The target was TsaB from Rhodobacterales, the type 1 dimerization subunit of the tRNA (adenosine(37)-N6)-threonylcarbamoyltransferase complex.

Target sequence: MLAFDTSGPWCAAALLLPAPRNTCRVIQRLEPMEKGQAERLIPLLEEVLDEGGIGWTDLAALAVGTGPGNFTGVRISVSAARGLALGLGVPAVGVTRLEALAEGLPRPLMVIEDARRGQAYVQLFTAEGPGTAHLADRVVPVCPATGSAAGAAALPAAMPLAEAIARIGAARAKTPQPRPAPFYLRGADAAPPSDPPPVILP

Starting minibinder, the first baseline: GERERAIMEEFREIMDLFLPFKAKDARRMLDLILKDFDEKQGSKLSEAFKAELKQEAAGFLRFLEERDEANARNN

The two are predicted to dock like this:
């Protein structure tokens, strides 16, 4: 399983390989960057594949982060996943950032991720499964929380982002999955970034 | 056939997702996608259809290259 995400200020990738005793070898990278994700993504994936000793045609499936996050960044990774999966003739599995942040942490869990403009993306995860993701202005955790806006008592992530996406994707790939699509919780997340707001005159 | 038509429709949708990309970055991705087609699916697809995929990609990349040149002149 190869997974990747460019929905934030990074280029992230992970490769899961079979290992002895029904274990999994993990190769993962997270490269911080504000720009250049479109230029860096394919070279990074090839470096990860080379380290794993496999090529593109050895892959059985792909997994990709679908956001929420930066509009252009989500499209970079989702478009790459759909295109590569089409060419390889393998499934591509979409995984939201919120469910990736929850992976490997105990339930109940609130994921509270910064959404800019004083808002946060919020999703509750229980033993029964995930709740509905939503946007909120002010969030008071009602159980243990994780994510960049969860506050000082936040649980640290259980694993790197792309590893979480890969593990969720590998489990889901056992059944038919919809094509990955960008996951938006705000209309403005779908809009291109704009220059400073125009001057409003009376 | 039906399978090839479905692949072309998906390929066009994917190229629409590449619209925000610089042409050089879209070229890198499309070249890899087309290589993967040849290696994994080439024996299942007609030569005429494989030529159509390459032609669609080339036309799309020419459009992006012209756009990027126009944008460079306006900056």
């Amino acid at each position: 399983m190869l997974a990747f995400d460019t929905s934030g200020p990074w280029c992230a990738a992970a490769l899961l390989l079979p290992a002895p005793r029904n274990t999994c070898r993990v190769i993962q990278r997270l490269e911080p960057m504000e720009k250049g994700q479109a230029e860096r993504l394919i070279p990074l994936l090839e470096e990860v594949l080379d380290e794993g000793g496999i090529g593109w045609t050895d892959l059985a499936a792909l997994a990709v982060g679908t956001g929420p996050g930066n509009f252009t960044g989500v499209r970079i990774s989702v478009s790459a996943a759909r295109g590569l999966a089409l060419g390889l003739g393998v499934p591509a599995v979409g995984v939201t950032r919120l469910e990736a942040l929850a992976e490997g942490l105990p339930r109940p869990l609130m994921v509270i991720e910064d959404a800019r403009r004083g808002q946060a993306y919020v999703q509750l995860f229980t033993a029964e499964g995930p709740g509905t993701a939503h946007l909120a202005d002010r969030v008071v955790p009602v159980c243990p929380a994780t994510g960049s806006a969860a506050g000082a008592a936040a649980l640290p992530a259980a694993m790197p982002l792309a590893e979480a996406i890969a593990r969720i994707g590998a489990a889901r790939a056992k059944t038919p999955q919809p094509r990955p699509a960008p996951f938006y919780l705000r209309g403005a997340d779908a809009a291109p970034p704009s220059d400073p707001p125009p001057v409003i005159l009376p | 056939g039906e399978r090839e038509r479905a692949i072309m429709e998906e390929f066009r949708e994917i190229m629409d997702l590449f619209l925000p990309f610089k042409a050089k970055d879209a070229r890198r991705m499309l070249d890899l996608i087309l290589k993967d087609f040849d290696e994994k699916q080439g024996s299942k697809l007609s030569e005429a259809f494989k030529a159509e995929l390459k032609q669609e990609a080339a036309g799309f990349l020419r459009f992006l290259e012209e756009r990027d040149e126009a944008n460079a002149r306006n900056n």

All structures and outcomes here were computed, and none was measured.

## Variant 1: Asp36→Trp

Asp36→Trp, in binder helix 2, ranked worse and was set aside. Tryptophan kept aspartate's contacts with target Gly87 and Leu88 and reached Trp56. However, binder Leu32 lost target Ile42 and Trp56, and binder Asp25 lost target Ala38. The bulky ring may have crowded its neighbor out.

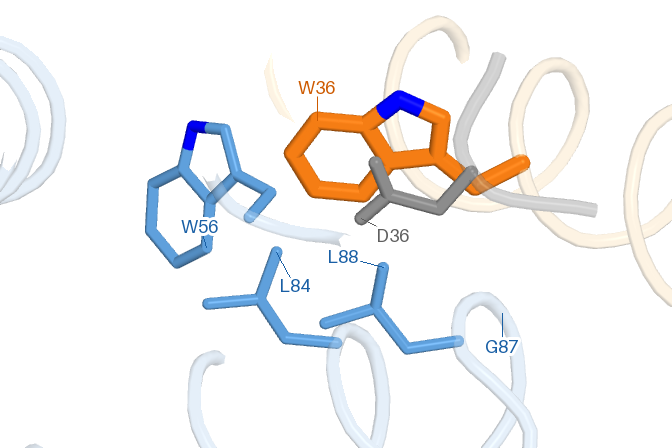
Asp36→Trp, with the old side chain gray, the new one orange, and target Trp56, Leu84, Gly87 and Leu88 blue. Dashes in these pictures mark polar contacts in a single prediction; the text counts only contacts that most of the models share.

## Variant 2: Lys40→Glu

Lys40→Glu, in helix 2, was computed to be highly unfavorable. Lysine had rested against target Thr57 and Leu88 and hydrogen-bonded to the Thr57 backbone. The variant could not be placed reliably on the target. Glutamate reverses the charge and cannot donate that bond, which may explain the result.

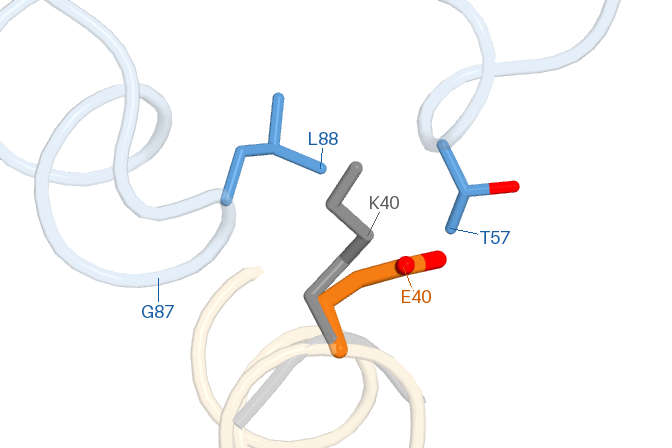
Lys40→Glu, superimposed on the baseline's pose, with target Thr57, Gly87 and Leu88.

## Variant 3: Ile33→Val

Ile33→Val, in helix 2, gave a far poorer predicted binder. Isoleucine had covered target Gly83 and Leu84, whereas valine reached only Gly83. Other contacts vanished too, including binder Leu32 with target Trp56. Glycine leaves a hollow on a helix surface, and valine was probably too short to fill this one.

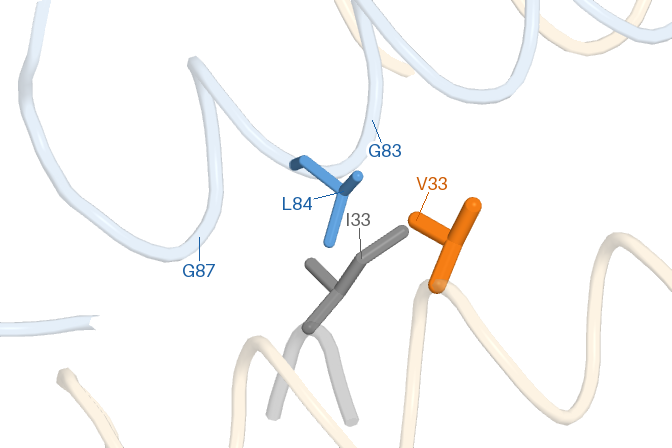
Ile33→Val beside target Gly83, Leu84 and Gly87.

## Variant 4: Ile33→Asn

With Ile33→Asn, the design ranked far worse. Asparagine only grazed target Ser79, Ala80, Gly83 and Leu84, and the binder shifted. Its Arg28 gained a salt bridge to target Glu39, but its Phe11 and Ile14 left target Leu86. A polar amide seemed ill suited to isoleucine's largely nonpolar seat.

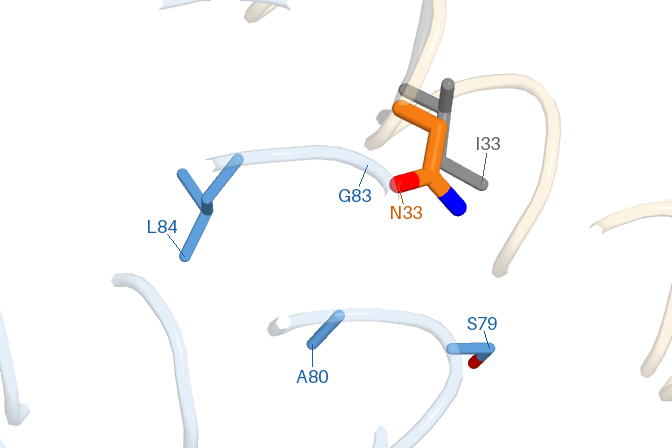
Ile33→Asn near target Ser79, Ala80, Gly83 and Leu84, with the old binder superimposed on the new pose.

## Variant 5: Pro20→Val

Pro20→Val, at the end of helix 1, was predicted to boost binding and entered the baseline. Valine retained proline's contact with target Arg75 and added Thr72. The gain may have come from this extra packing, or from releasing proline's constraint on the backbone.

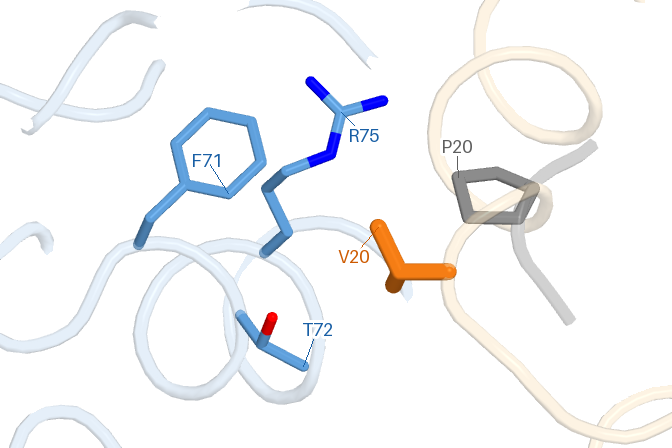
Pro20→Val with target Phe71, Thr72 and Arg75.

## Variant 6: Leu17→Tyr

Leu17→Tyr, in helix 1, ranked about level with the new baseline and was not kept. Leucine had touched target Ser79, and tyrosine extended to Arg75 and Arg82 as well. Aromatic rings can pair well with arginine, yet the broader contact brought no evident benefit.

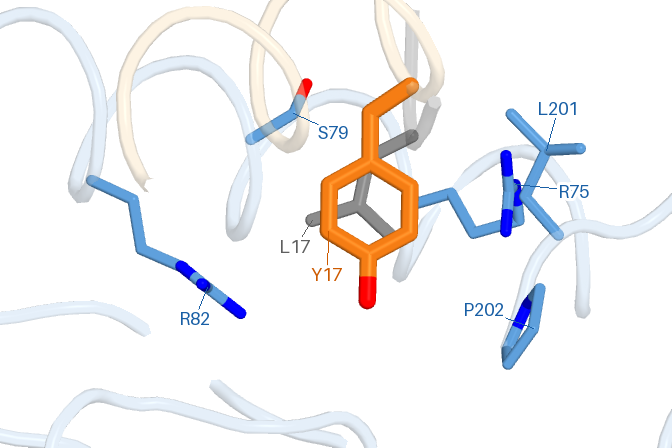
Leu17→Tyr among target Arg75, Ser79 and Arg82.

## Variant 7: Gln55→Ile

Gln55→Ile, in helix 3, left predicted binding essentially unchanged, so glutamine stayed. Neither residue made lasting contact with the target, which probably explains why exchanging a polar side chain for a hydrophobic one mattered little.

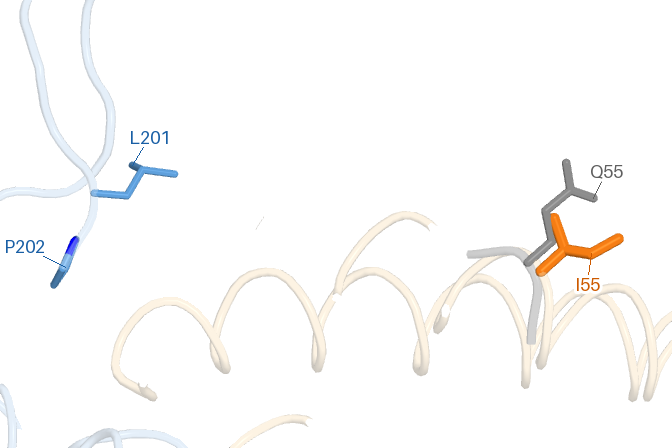
Gln55→Ile with target Leu201 and Pro202.

## Variant 8: Lys40→Tyr

The Lys40→Tyr variant underperformed severely in silico. Tyrosine still lay against target Thr57 and Leu88, but the hydrogen bond to the Thr57 backbone disappeared. Binder Ile33 also lost target Leu84, and binder Glu39 lost target Thr57. Together with the glutamate result, this suggested that lysine's flexible, positively charged donor mattered beyond simple packing.

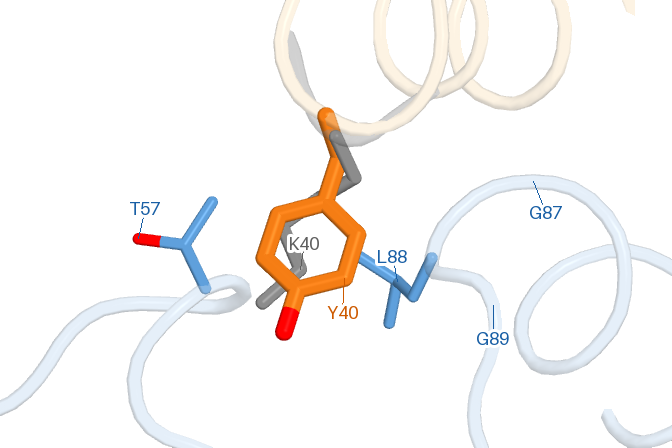
Lys40→Tyr near target Thr57, Gly87, Leu88 and Gly89.

## Variant 9: Asp36→Pro

Asp36→Pro was predicted to diminish binding sharply. Like aspartate, proline touched target Gly87 and Leu88, but binder Lys40 lost its bond to target Thr57, and binder Ile33 parted from target Leu84. Lacking a backbone amide hydrogen, proline probably distorted helix 2.

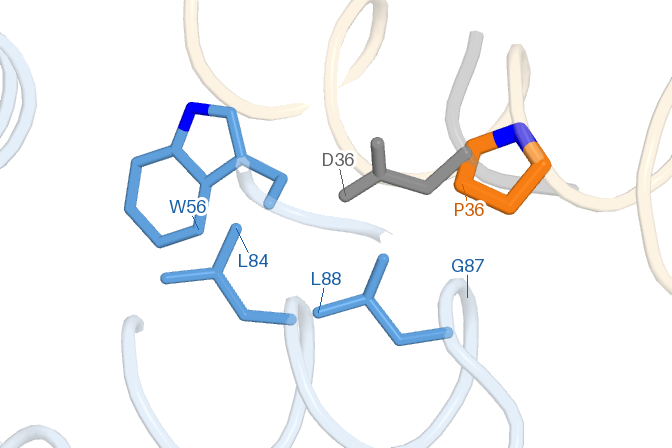
Asp36→Pro beside target Trp56, Leu84, Gly87 and Leu88.

## Variant 10: Ile14→Ser

Ile14→Ser, in helix 1, made a poorer predicted binder. Isoleucine had nestled against target Arg82, Gly83 and Leu86, while serine merely brushed Arg82. The salt bridge from binder Glu10 to target Arg82 also broke. The small polar side chain apparently left this patch underfilled.

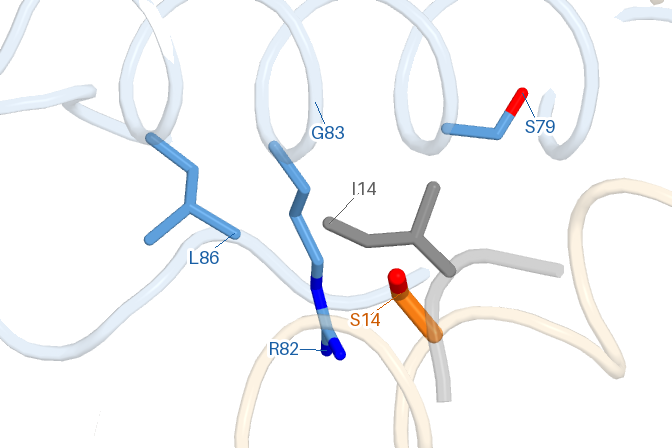
Ile14→Ser facing target Ser79, Arg82, Gly83 and Leu86.

## Variant 11: Phe63→Leu

Phe63→Leu, in helix 3, was computed to be roughly neutral and was not carried forward. Neither side chain engaged the target consistently in this comparison, and leucine presumably preserved enough hydrophobic character for the position.

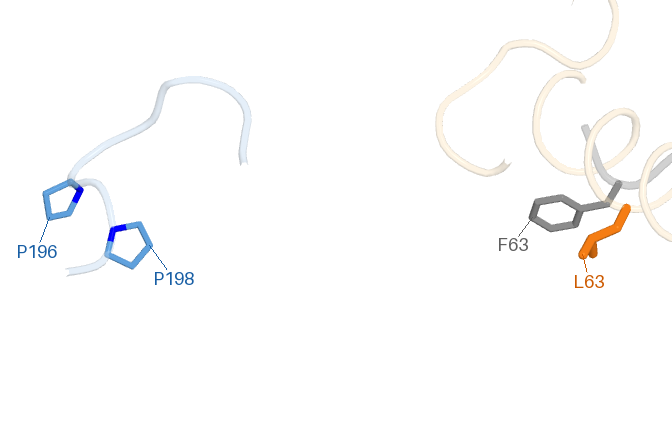
Phe63→Leu with target Pro196 and Pro198.

## Variant 12: Phe21→Gln

Phe21→Gln, in the loop after helix 1, ranked about the same, and phenylalanine remained. The ring had contacted target Ala38 and Ile76. Glutamine kept Ile76, gave up Ala38 and hydrogen-bonded to target Ser79, so a polar gain may have offset lost packing.

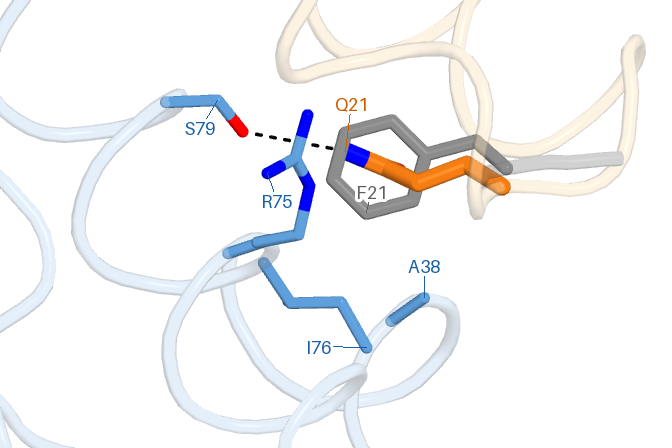
Phe21→Gln among target Ala38, Arg75, Ile76 and Ser79.

## Variant 13: Lys24→Arg

Lys24→Arg, early in helix 2, made no appreciable difference in silico and was not adopted. Lysine had formed a salt bridge with target Glu39, whereas arginine found no stable partner on the target. That bridge therefore seemed to contribute little.

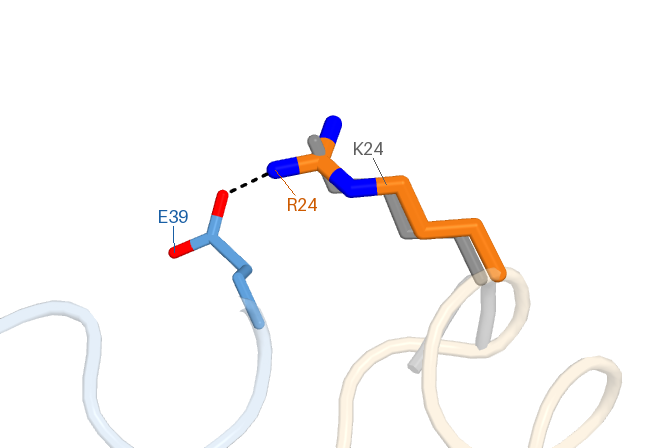
Lys24→Arg with target Glu39.

## Variant 14: Leu32→Met

Leu32→Met, in helix 2, ranked far worse. Leucine had spanned target Ile42, Trp56 and Leu84. Methionine missed Ile42, and neighboring binder Ile33 lost target Leu84. Both side chains are hydrophobic, so leucine's branched shape was the likely advantage.

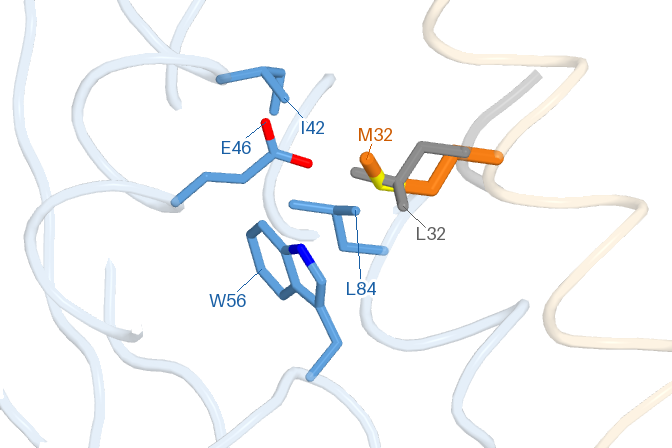
Leu32→Met near target Ile42, Glu46, Trp56 and Leu84.

## Variant 15: Ile33→His

Ile33→His was computed to be strongly unfavorable. Histidine met target Ala80 in place of Gly83 and Leu84. Among other losses, binder Arg28 gave up its hydrogen bond to the backbone of target Glu39. As with valine and asparagine, the site appeared to require both isoleucine's size and its nonpolar character.

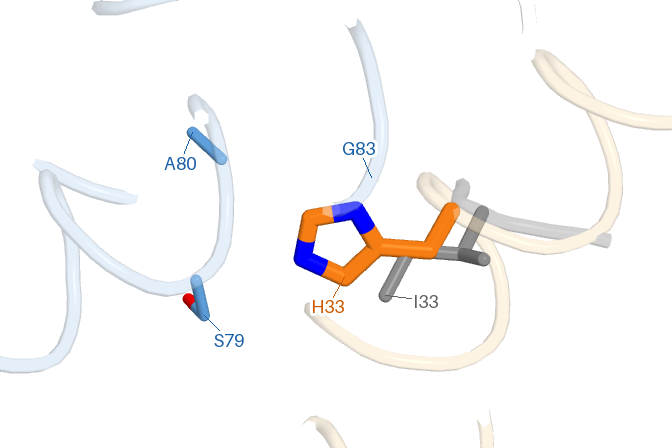
Ile33→His near target Ser79, Ala80 and Gly83, with the old binder superimposed on the new pose.

## Variant 16: Asp36→Leu

The Asp36→Leu variant outperformed the baseline in silico and took its place. Leucine kept target Gly87 and Leu88 and added Trp56, although binder Glu39 lost target Thr57. Unlike tryptophan, it reached Trp56 without costing binder Leu32 its contacts. A moderately sized hydrophobic group probably suited this nonpolar patch better than a carboxylate.

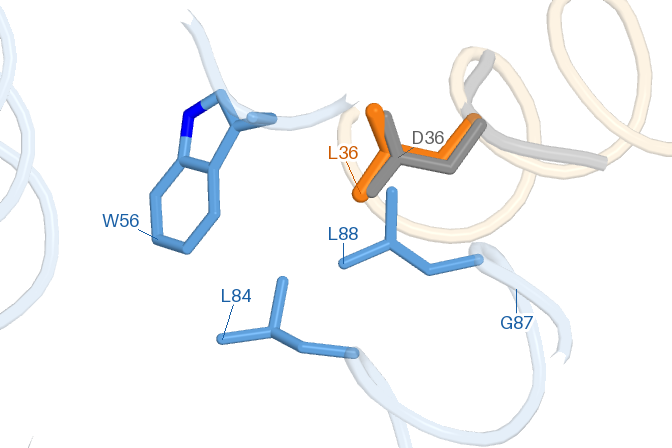
Asp36→Leu facing target Trp56, Leu84, Gly87 and Leu88.

## Variant 17: Phe37→Met

Phe37→Met, in helix 2, yielded a better predicted binder and was carried forward. Methionine preserved the contacts with target Leu86 and Gly87, and its backbone hydrogen-bonded to that of Gly87. Binder Lys40 switched its hydrogen bond from the backbone of target Thr57 to that of Leu88. Binder Val20 gained target Ile76, while binder Leu36 lost target Gly87. The more flexible side chain may have let the helix settle differently.

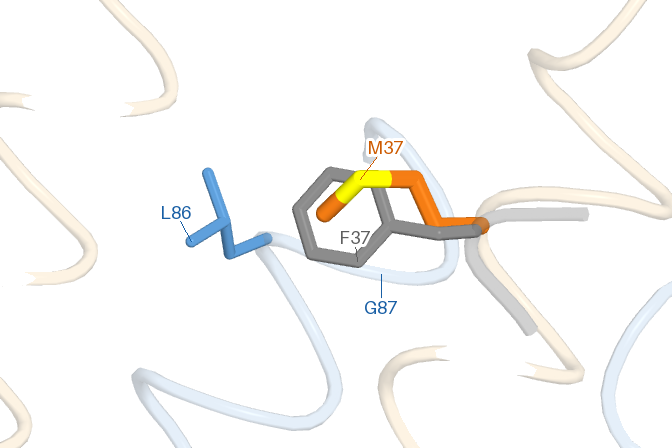
Phe37→Met beside target Leu86 and Gly87.

## Variant 18: Leu36→Met

Leu36→Met was predicted to diminish binding, so leucine was retained. Methionine added target Leu84 to leucine's contacts with Trp56 and Leu88, but binder Lys40 lost its bond to the backbone of target Leu88. That loss may have outweighed the added packing.

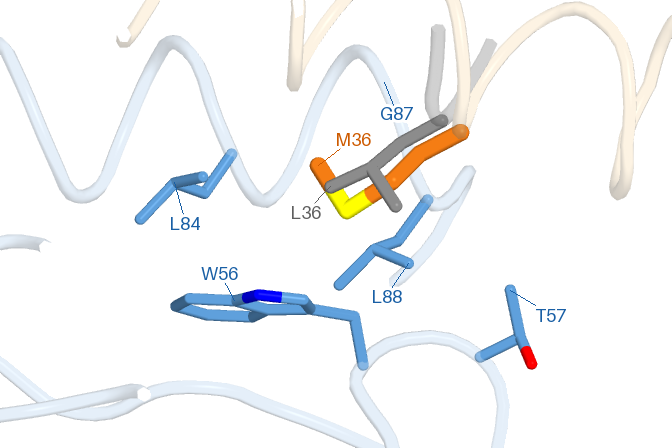
Leu36→Met among target Trp56, Thr57, Leu84, Gly87 and Leu88.

## What the predictions favored

The best design combined the replacements Pro20→Val, Asp36→Leu and Phe37→Met. It ranked far better than the start, and its interface was predicted with confidence.

Final sequence: GERERAIMEEFREIMDLFLVFKAKDARRMLDLILKLMDEKQGSKLSEAFKAELKQEAAGFLRFLEERDEANARNN

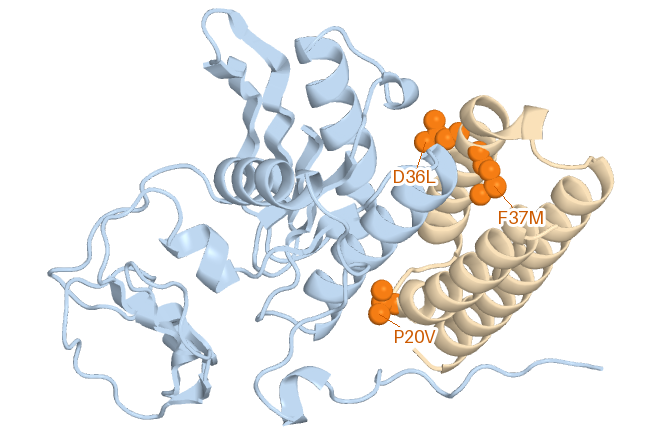
The final complex, with the target pale blue, the binder pale orange, and the side chains from Pro20→Val, Asp36→Leu and Phe37→Met as orange spheres.

The predictions favored closely fitted, branched hydrophobic side chains around target Gly83, Leu84, Leu86 and Trp56: isoleucine at binder positions 14 and 33, and leucine at 32 and 36. On either side, they preferred valine at binder position 20, methionine at 37, and lysine at 40, where it could donate a hydrogen bond to the target backbone. Binder Glu10 and Glu13 formed modelled salt bridges with target Arg82 but were never varied. Binder positions 17, 21, 24, 55 and 63 each tolerated the one alternative tried.

The predictions argued against smaller or polar residues at binder positions 14 and 33, methionine in place of leucine at 32 or 36, tryptophan or proline at 36, and glutamate or tyrosine at 40. On this surface, a side chain's shape and its effect on neighboring contacts appeared to matter as much as its hydrophobicity.